An arginine in a loop of this bacterial HPr domain-containing protein is the site's most distinctive residue, with both chains of the starting antibody Fv resting against it. Every structure and binding effect here is a prediction, obtained by scoring modelled interfaces, and nothing is measured.

Target: MQQVFVKFDDVDQVRNFVNVVNTVEANFELGSGRRIVDPKSILGVFALDLARPQRLVCDSDDSSMLEKISPFLVREKVG

Starting Fv: VH: QVQLQESGPGLVQPSQSLSITCTVSGFSLTNFSMHWVRQSPGKGLEWLGVIRPKGMKYYNAAFISRLSISKDNSKSQVFFKMNSLQTNDTAIYFCVRDDHIEYRSDYWGQGTLVTVSA VL: DVLMTQTPLSLPVSLGDQASISCRSSQTADPYDPYNDLEWYLQKPGQSPKLLIYKDSTRYSGVPDRFSGSGSGTDFTLKISRVEAADLGVYYCFQDFFGLETFGGGTKLEIK

Backbone model:
């Protein structure tokens, strides 16, 4: 189980993120509280408040997932 | 008609493991999250953990070292296992359905009393 | 650590009174996740808790309109406009928010 925070600067980054997540054989949740979506669905991702970083959870411990999503990771430490 | 029924051992000795099965009907486990909650005189209601429709699991940090939740969607069963029981783990254990779309815990099982005693 | 402080612990009433129960969350909001989803439950002796209110103020199906929930952020209130005998029991608030799932300590609504 891996947890990271991701952020998207524009629509192209959202599209690229969804494409990358779809290449990973694992289950994901993006968001928190009332708004948890499947990041393999681009329509789902756009339902979130994308002006803010979003929590991404993956049920795989495979470190290659972090490499694939590294362009989207929040560069500042999350509290 | 939605139903949830917990089935547990009743009496457990200290240091042993607890296994409870929640059998559900009237809905699919692929569409709803299932929570585990316990109730004791000393601590009231305590949230223990959840299994999401796709099988992702989240646990209360105080229990994560000894708690495991799993399910079998085809049998409509959710499984609760907790290791290393002590007397303060004596409680009524509930399974609870969470409507993943409406984000509400709308159905509770009857609960099963688990007593931890030498 | 998340604490849900529920007051009062005991609320003695006469039938027909208005009752008010408060719930306050101690958790500093996660800077990336500002939502709180508060639920209210009634538990009668020997029964499982029953859902009354979810999403802070939405009544669950079949719950009479004399029950109302209000509040936001960290402060929430359940009001019962005219208490009936069927309303007696222990009320719990629950924060159903990912990472903050916590029950309040309960409020016993009982006859004076």
């Amino acid at each position: 189980m891996q947890q990271v925070f991701v952020k998207f600067d524009d629509v192209d980054q959202v599209r690229n993120f969804v494409n990358v997540v779809n290449t990973v054989e694992a289950n994901f949740e993006l968001g928190s509280g009332r708004r948890i979506v499947d990041p393999k669905s681009i329509l789902g991702v756009f339902a979130l408040d994308l002006a803010r970083p979003q929590r991404l959870v993956c049920d795989s411990d495979d470190s290659s997932m972090l490499e694939k999503i590294s362009p989207f990771l929040v560069r500042e430490k999350v509290g | 008609q939605v139903q949830l029924q917990e089935s547990g051992p009743g009496l457990v000795q200290p240091s042993q493991s607890l296994s409870i099965t929640c059998t559900v009907s009237g809905f699919s486990l692929t569409n709803f999250s299932m929570h585990w909650v316990r109730q004791s005189p000393g601590k009231g209601l305590e949230w223990l953990g959840v299994i999401r429709p796709k099988g992702m699991k989240y646990y209360n940090a105080a229990f994560i070292s000894r708690l495991s939740i799993s399910k079998d969607n085809s049998k409509s069963q959710v499984f609760f296992k907790m290791n290393s029981l002590q007397t303060n783990d004596t409680a009524i254990y509930f399974c609870v359905r969470d409507d993943h779309i409406e984000y509400r815990s709308d159905y509770w099982g009857q609960g099963t009393l688990v007593t931890v005693s030498a | 650590d998340v604490l849900m402080t529920q007051t009062p612990l005991s609320l003695p009433v006469s039938l027909g009174d208005q009752a008010s129960i408060s719930c306050r969350s101690s958790q500093t909001a996660d800077p990336y996740d500002p939502y709180n989803d508060l639920e209210w439950y009634l538990q009668k002796p020997g029964q499982s808790p029953k859902l009354l209110i979810y999403k802070d103020s939405t009544r669950y199906s079949g719950v009479p309109d004399r029950f109302s929930g209000s509040g936001s952020g960290t402060d929430f209130t359940l009001k019962i406009s005219r208490v009936e005998a069927a309303d007696l029991g222990v009320y719990y608030c629950f924060q159903d928010f990912f990472g903050l799932e916590t029950f309040g300590g309960g409020t016993k609504l009982e006859i004076k």

Numbering is sequential along each chain. Antibody residues are marked heavy-chain or light-chain, and unmarked residues belong to the target. That loop arginine is R34, followed by R35 and I36 on a strand. At the start, CDR-H2 covers the area around E29 and V57, while CDR-L1 reaches F5, P53 and V78.

Following light-chain P31M/D37K, the complex is predicted to be less stable. The proline only grazes the target's R52 and the aspartate lies against R34, whereas the mutant has no reliable pose. A lysine beside R34 could be repelled, and losing proline could loosen the loop. The starting design remains the running best.

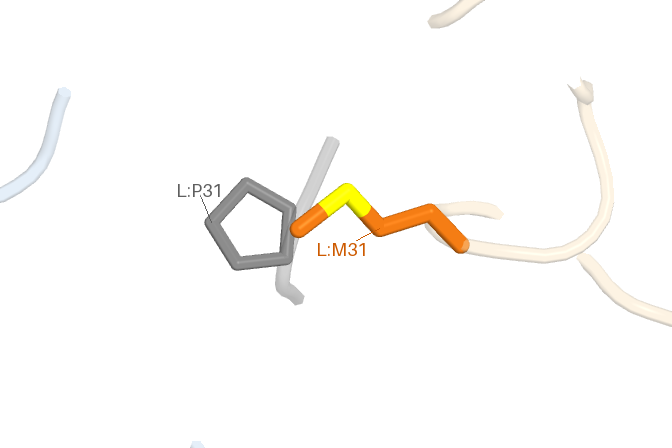
Light-chain P31M is overlaid on the earlier pose, with the old side chain gray and the new one orange, and no target residue (blue in later close-ups) is near enough to draw. Only one of the repeated predictions is pictured each time, with dashes for its possible hydrogen bonds; some don't hold up in repeat predictions, and the text doesn't count them.

If I had to sum up heavy-chain M56I with light-chain Y32W, the prediction would be "far better". Isoleucine keeps the methionine's contacts with N27, F28, E29 and V57 but drops M1 and D59. Tryptophan adds V74 to the tyrosine's F5, P53 and V78, and CDR-H3 gains contacts with R34. A stiffer, branched side chain may suit the strand surface, though neither substitution is tested alone. Both carry forward.

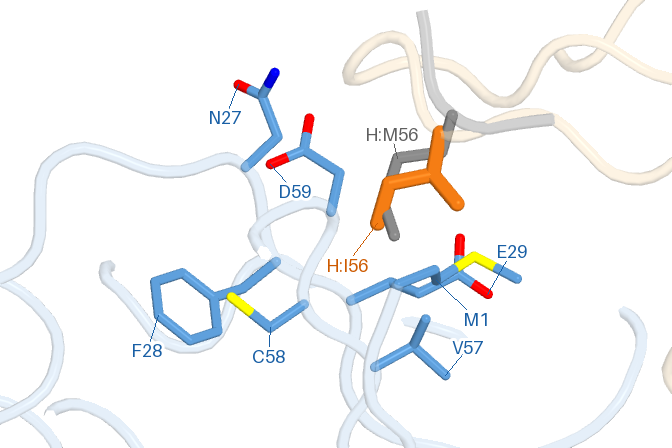
Heavy-chain M56I is shown with target M1, N27, F28, E29 and V57 to D59.

The form with heavy-chain D98N and light-chain D30G is predicted to grip the target far less tightly. The heavy-chain aspartate makes a salt bridge with R34, while the light-chain one merely brushes V78 and G79. The mutant cannot be placed with confidence. I suspect the missing charge beside R34, although glycine may also slacken CDR-L1. Neither substitution is kept.

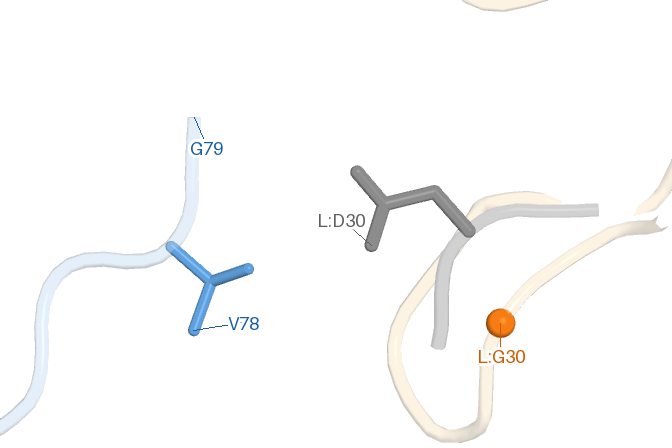
Light-chain D30G is overlaid on the earlier pose beside target V78 and G79.

Heavy-chain D98G/Y103R versus the running best: a large predicted advantage to the running best, which stays. The salt-bridging aspartate goes again, and an arginine replaces the tyrosine lying against R34 and R35. No dependable pose emerges. Removing a negative charge and adding a positive one beside two arginines is probably a poor electrostatic match.

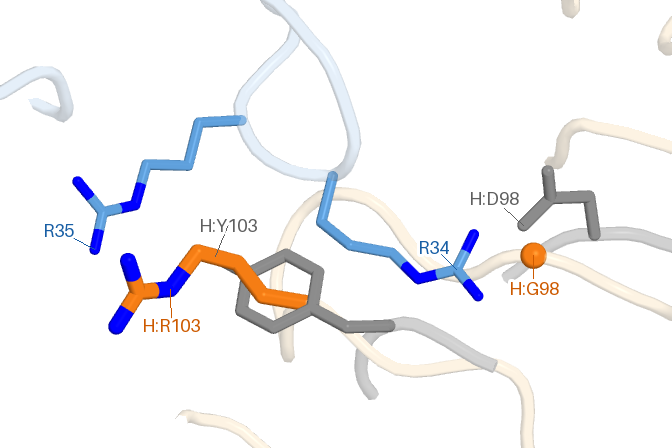
Heavy-chain D98G/Y103R is shown with target R34 and R35.

Following heavy-chain Y103E with light-chain W32Y, the modelled complex is more stable. Glutamate still lies against R34 and R35 and adds a salt bridge to R35. The restored tyrosine holds F5, P53 and V74 but lets go of V78. The new charge pairing may help, and tryptophan is evidently dispensable here. This mutant becomes the running best.

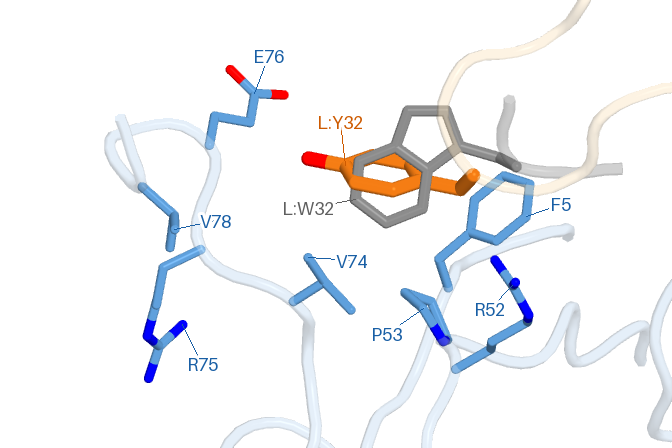
Light-chain W32Y is shown with target F5, R52, P53, V74 to E76 and V78.

My word for the predicted effect of light-chain D30H/F98H is "better". Light-chain position 30 trades a salt bridge with R55 for packing on F5. At light-chain 98, histidine keeps I36 and R55, loses V57 and hydrogen bonds to the G33 backbone. Histidine can both pack and hydrogen bond, which may suit this partly polar surface, but the credit belongs to the pair. Both are kept.

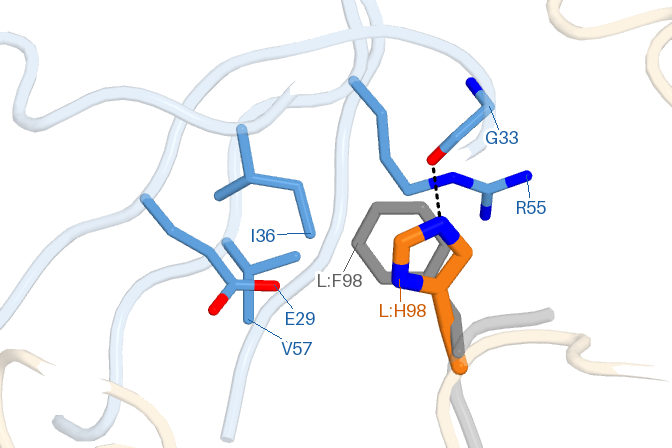
Light-chain F98H is shown with target E29, G33, I36, R55 and V57.

The heavy-chain Y58L/E103M form is expected to hold the target much less tightly. The tyrosine touches M1 and hydrogen bonds to E29, while leucine finds no lasting contact. Methionine lies along R34 and R35 but cannot make the glutamate's salt bridge. Losing ring packing and two polar links together may be too much, and the mutant is dropped.

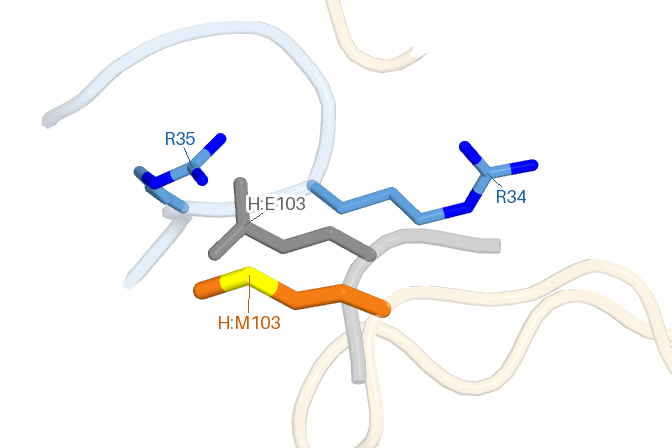
Heavy-chain E103M is shown with target R34 and R35.

Heavy-chain H100D/R104Y against the running best: the prediction strongly favors the running best. The histidine packs on I36 and hydrogen bonds to the R34 backbone, and the arginine's own backbone also bonds to R34. The mutant has no trustworthy pose and is set aside. Aspartate probably cannot do the ring's job, so adding acid near R34 is no guarantee.

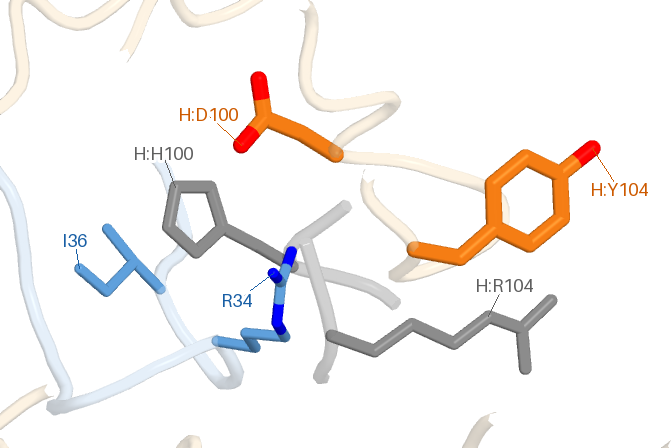
Heavy-chain H100D/R104Y is shown with target R34 and I36.

Following heavy-chain K54L with light-chain Y32L, the complex is predicted to be about equally stable. The heavy-chain leucine still touches D38, without the lysine's salt bridge or the backbone hydrogen bond to N27. The light-chain leucine keeps F5 and V74, exchanging P53 and V78 for E76. Hydrophobic packing seems adequate at both spots, and the running best stands.

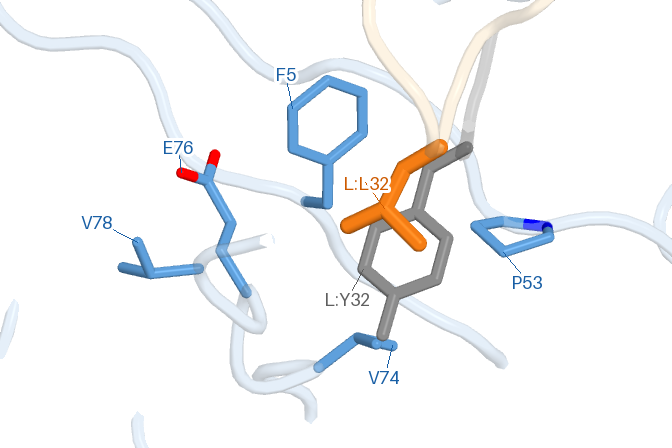
Light-chain Y32L is shown with target F5, P53, V74, E76 and V78.

Heavy-chain K54Y, summed up in a word, is computed to be "better". Tyrosine gives up the same links to D38 and N27 but packs on both V37 and D38. Nearby, heavy-chain P53 gains I36 and heavy-chain I56 gains C58, although heavy-chain Y58 loses its hydrogen bond to E29. The broad ring probably covers this surface better than lysine or leucine. With only one substitution the credit is clear, and it carries forward.

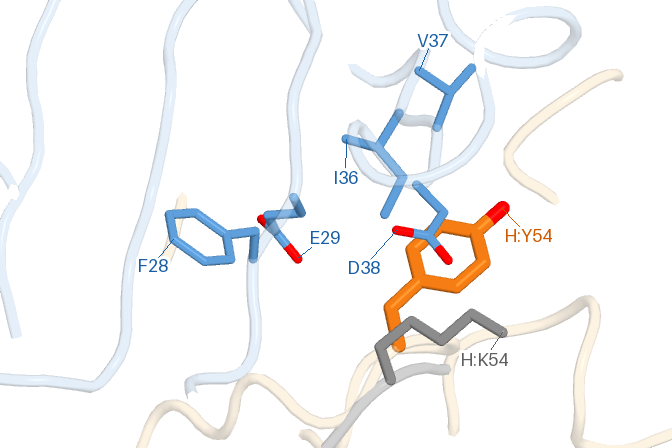
Heavy-chain K54Y is shown with target F28, E29 and I36 to D38.

The form with heavy-chain E103Y and light-chain H98F grips about as tightly in the prediction. Tyrosine lies on R34 and R35 just like the glutamate, which by now shows no salt bridge. Phenylalanine loses the G33 hydrogen bond but packs on S32, G33 and R55. Neither polar group looks essential in this background, and the running best is unchanged.

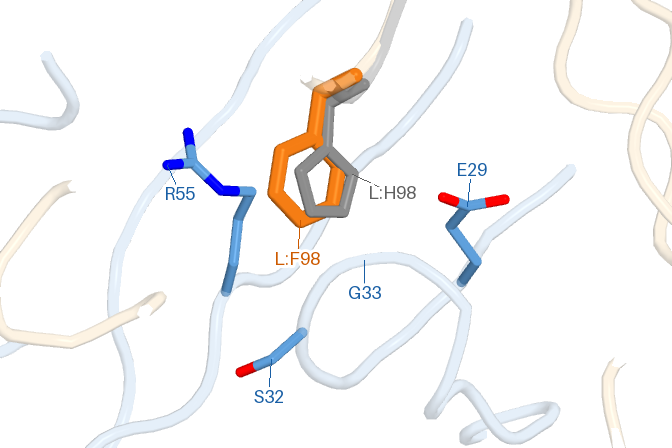
Light-chain H98F is shown with target E29, S32, G33 and R55.

Heavy-chain R52N with light-chain D33Y versus the running best: a big computed advantage to the running best. The arginine forms a salt bridge with E29. The aspartate forms another with R55, hydrogen bonds to the G33 backbone and touches F5 and S32. The mutant has no convincing pose, plausibly because both charge pairs vanish at once, and is discarded.

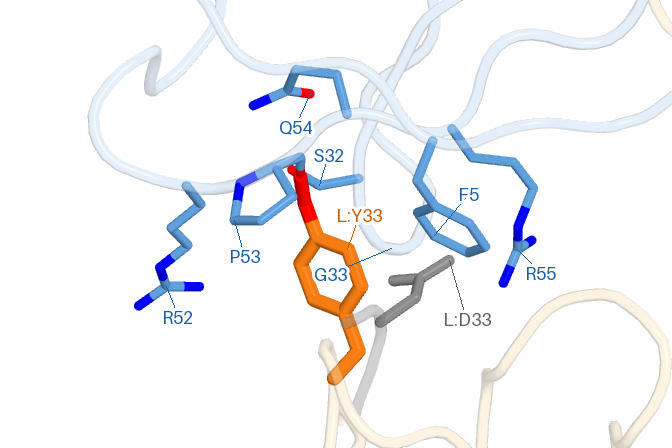
Light-chain D33Y is shown with target F5, S32, G33 and R52 to R55.

Following heavy-chain S105A with light-chain P34I, predicted stability is about the same. Alanine cannot make the serine's hydrogen bond to R34. The proline only skims the target's R52, and isoleucine likewise skims G33. The lost bond may be minor, or offset by new ones from heavy-chain Y58 to E29 and light-chain H98 to R55. Neither substitution is retained.

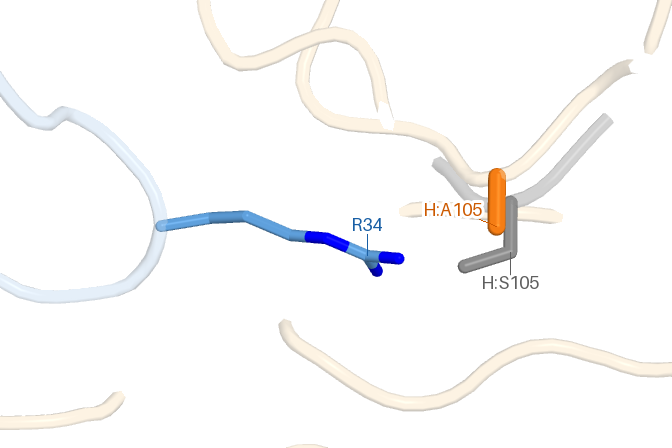
Heavy-chain S105A is shown with target R34.

For heavy-chain R52P/G55N, my summary of the prediction is "much worse". Proline loses the salt bridge and hardly reaches E29 or I36, while asparagine, like the glycine, makes only glancing contact with N27. Both mutants lacking this arginine fare badly, which points to the E29 pairing, though altered loop shape could contribute. The running best stays.

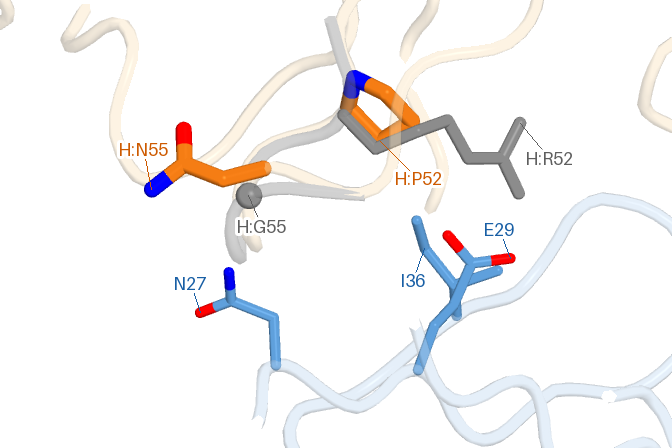
Heavy-chain R52P/G55N is shown with target N27, E29 and I36.

The light-chain H30F form is modelled to grip just about as tightly. Histidine packs on F5, whereas phenylalanine makes no persistent contact, and light-chain D33 loses its salt bridge to R55. The contacts don't explain the tie, but the histidine is apparently replaceable. The substitution is not adopted.

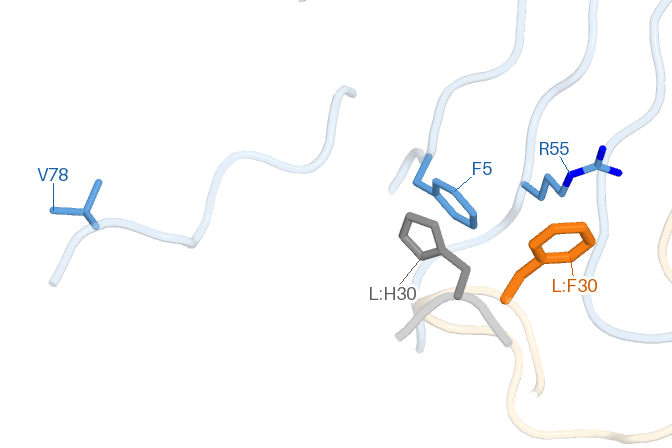
Light-chain H30F is shown with target F5, R55 and V78.

Heavy-chain R104F versus the running best: a predicted tie, so nothing changes. Both side chains scarcely reach R34. Tolerating an aromatic here suggests that heavy-chain H100D was the larger problem in the earlier pair, although the ring and the background differ.

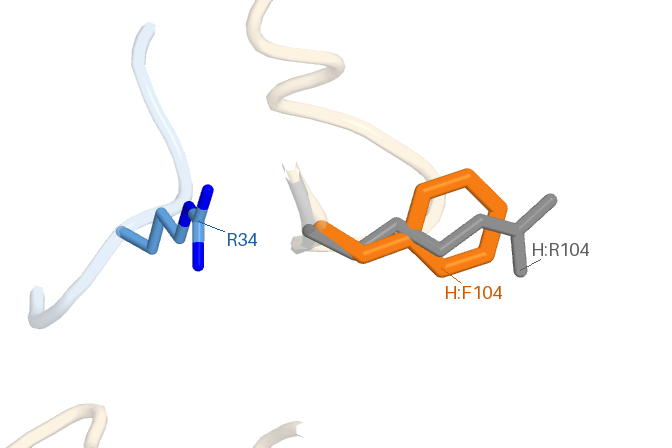
Heavy-chain R104F is shown with target R34.

The best design overall is the one reached with heavy-chain K54Y. It carries heavy-chain K54Y/M56I/Y103E and light-chain D30H/F98H, has a confidently modelled interface, and is predicted to bind far better than the start.

Final Fv: VH: QVQLQESGPGLVQPSQSLSITCTVSGFSLTNFSMHWVRQSPGKGLEWLGVIRPYGIKYYNAAFISRLSISKDNSKSQVFFKMNSLQTNDTAIYFCVRDDHIEERSDYWGQGTLVTVSA VL: DVLMTQTPLSLPVSLGDQASISCRSSQTAHPYDPYNDLEWYLQKPGQSPKLLIYKDSTRYSGVPDRFSGSGSGTDFTLKISRVEAADLGVYYCFQDFHGLETFGGGTKLEIK

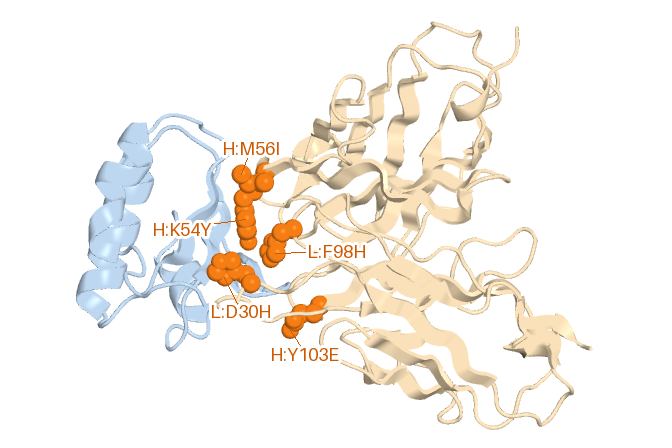
The final complex is shown with the target pale blue, the binder pale orange and side chains that differ from the start as orange spheres.

The predictions favor an acidic surround for R34, supplied by heavy-chain D98 and light-chain D37, E39 and D96, with heavy-chain H100 bonding to its backbone and covering I36. They also favor keeping heavy-chain R52 opposite E29 and light-chain D33 near G33 and R55, though the evidence comes from paired substitutions.

For packing, they favor tyrosine at heavy-chain 54 over V37 and D38, isoleucine at heavy-chain 56 over F28 and V57, and an aromatic or leucine at light-chain 32 on F5 and V74. Heavy-chain 103 accepts glutamate or tyrosine, light-chain 30 and 98 accept histidine or phenylalanine, and heavy-chain 104 and 105 appear forgiving. What they suggest avoiding is new positive charge beside R34 and R35, removing the partners of R34 or E29, and replacing the rings at heavy-chain 58 and 100 with smaller side chains.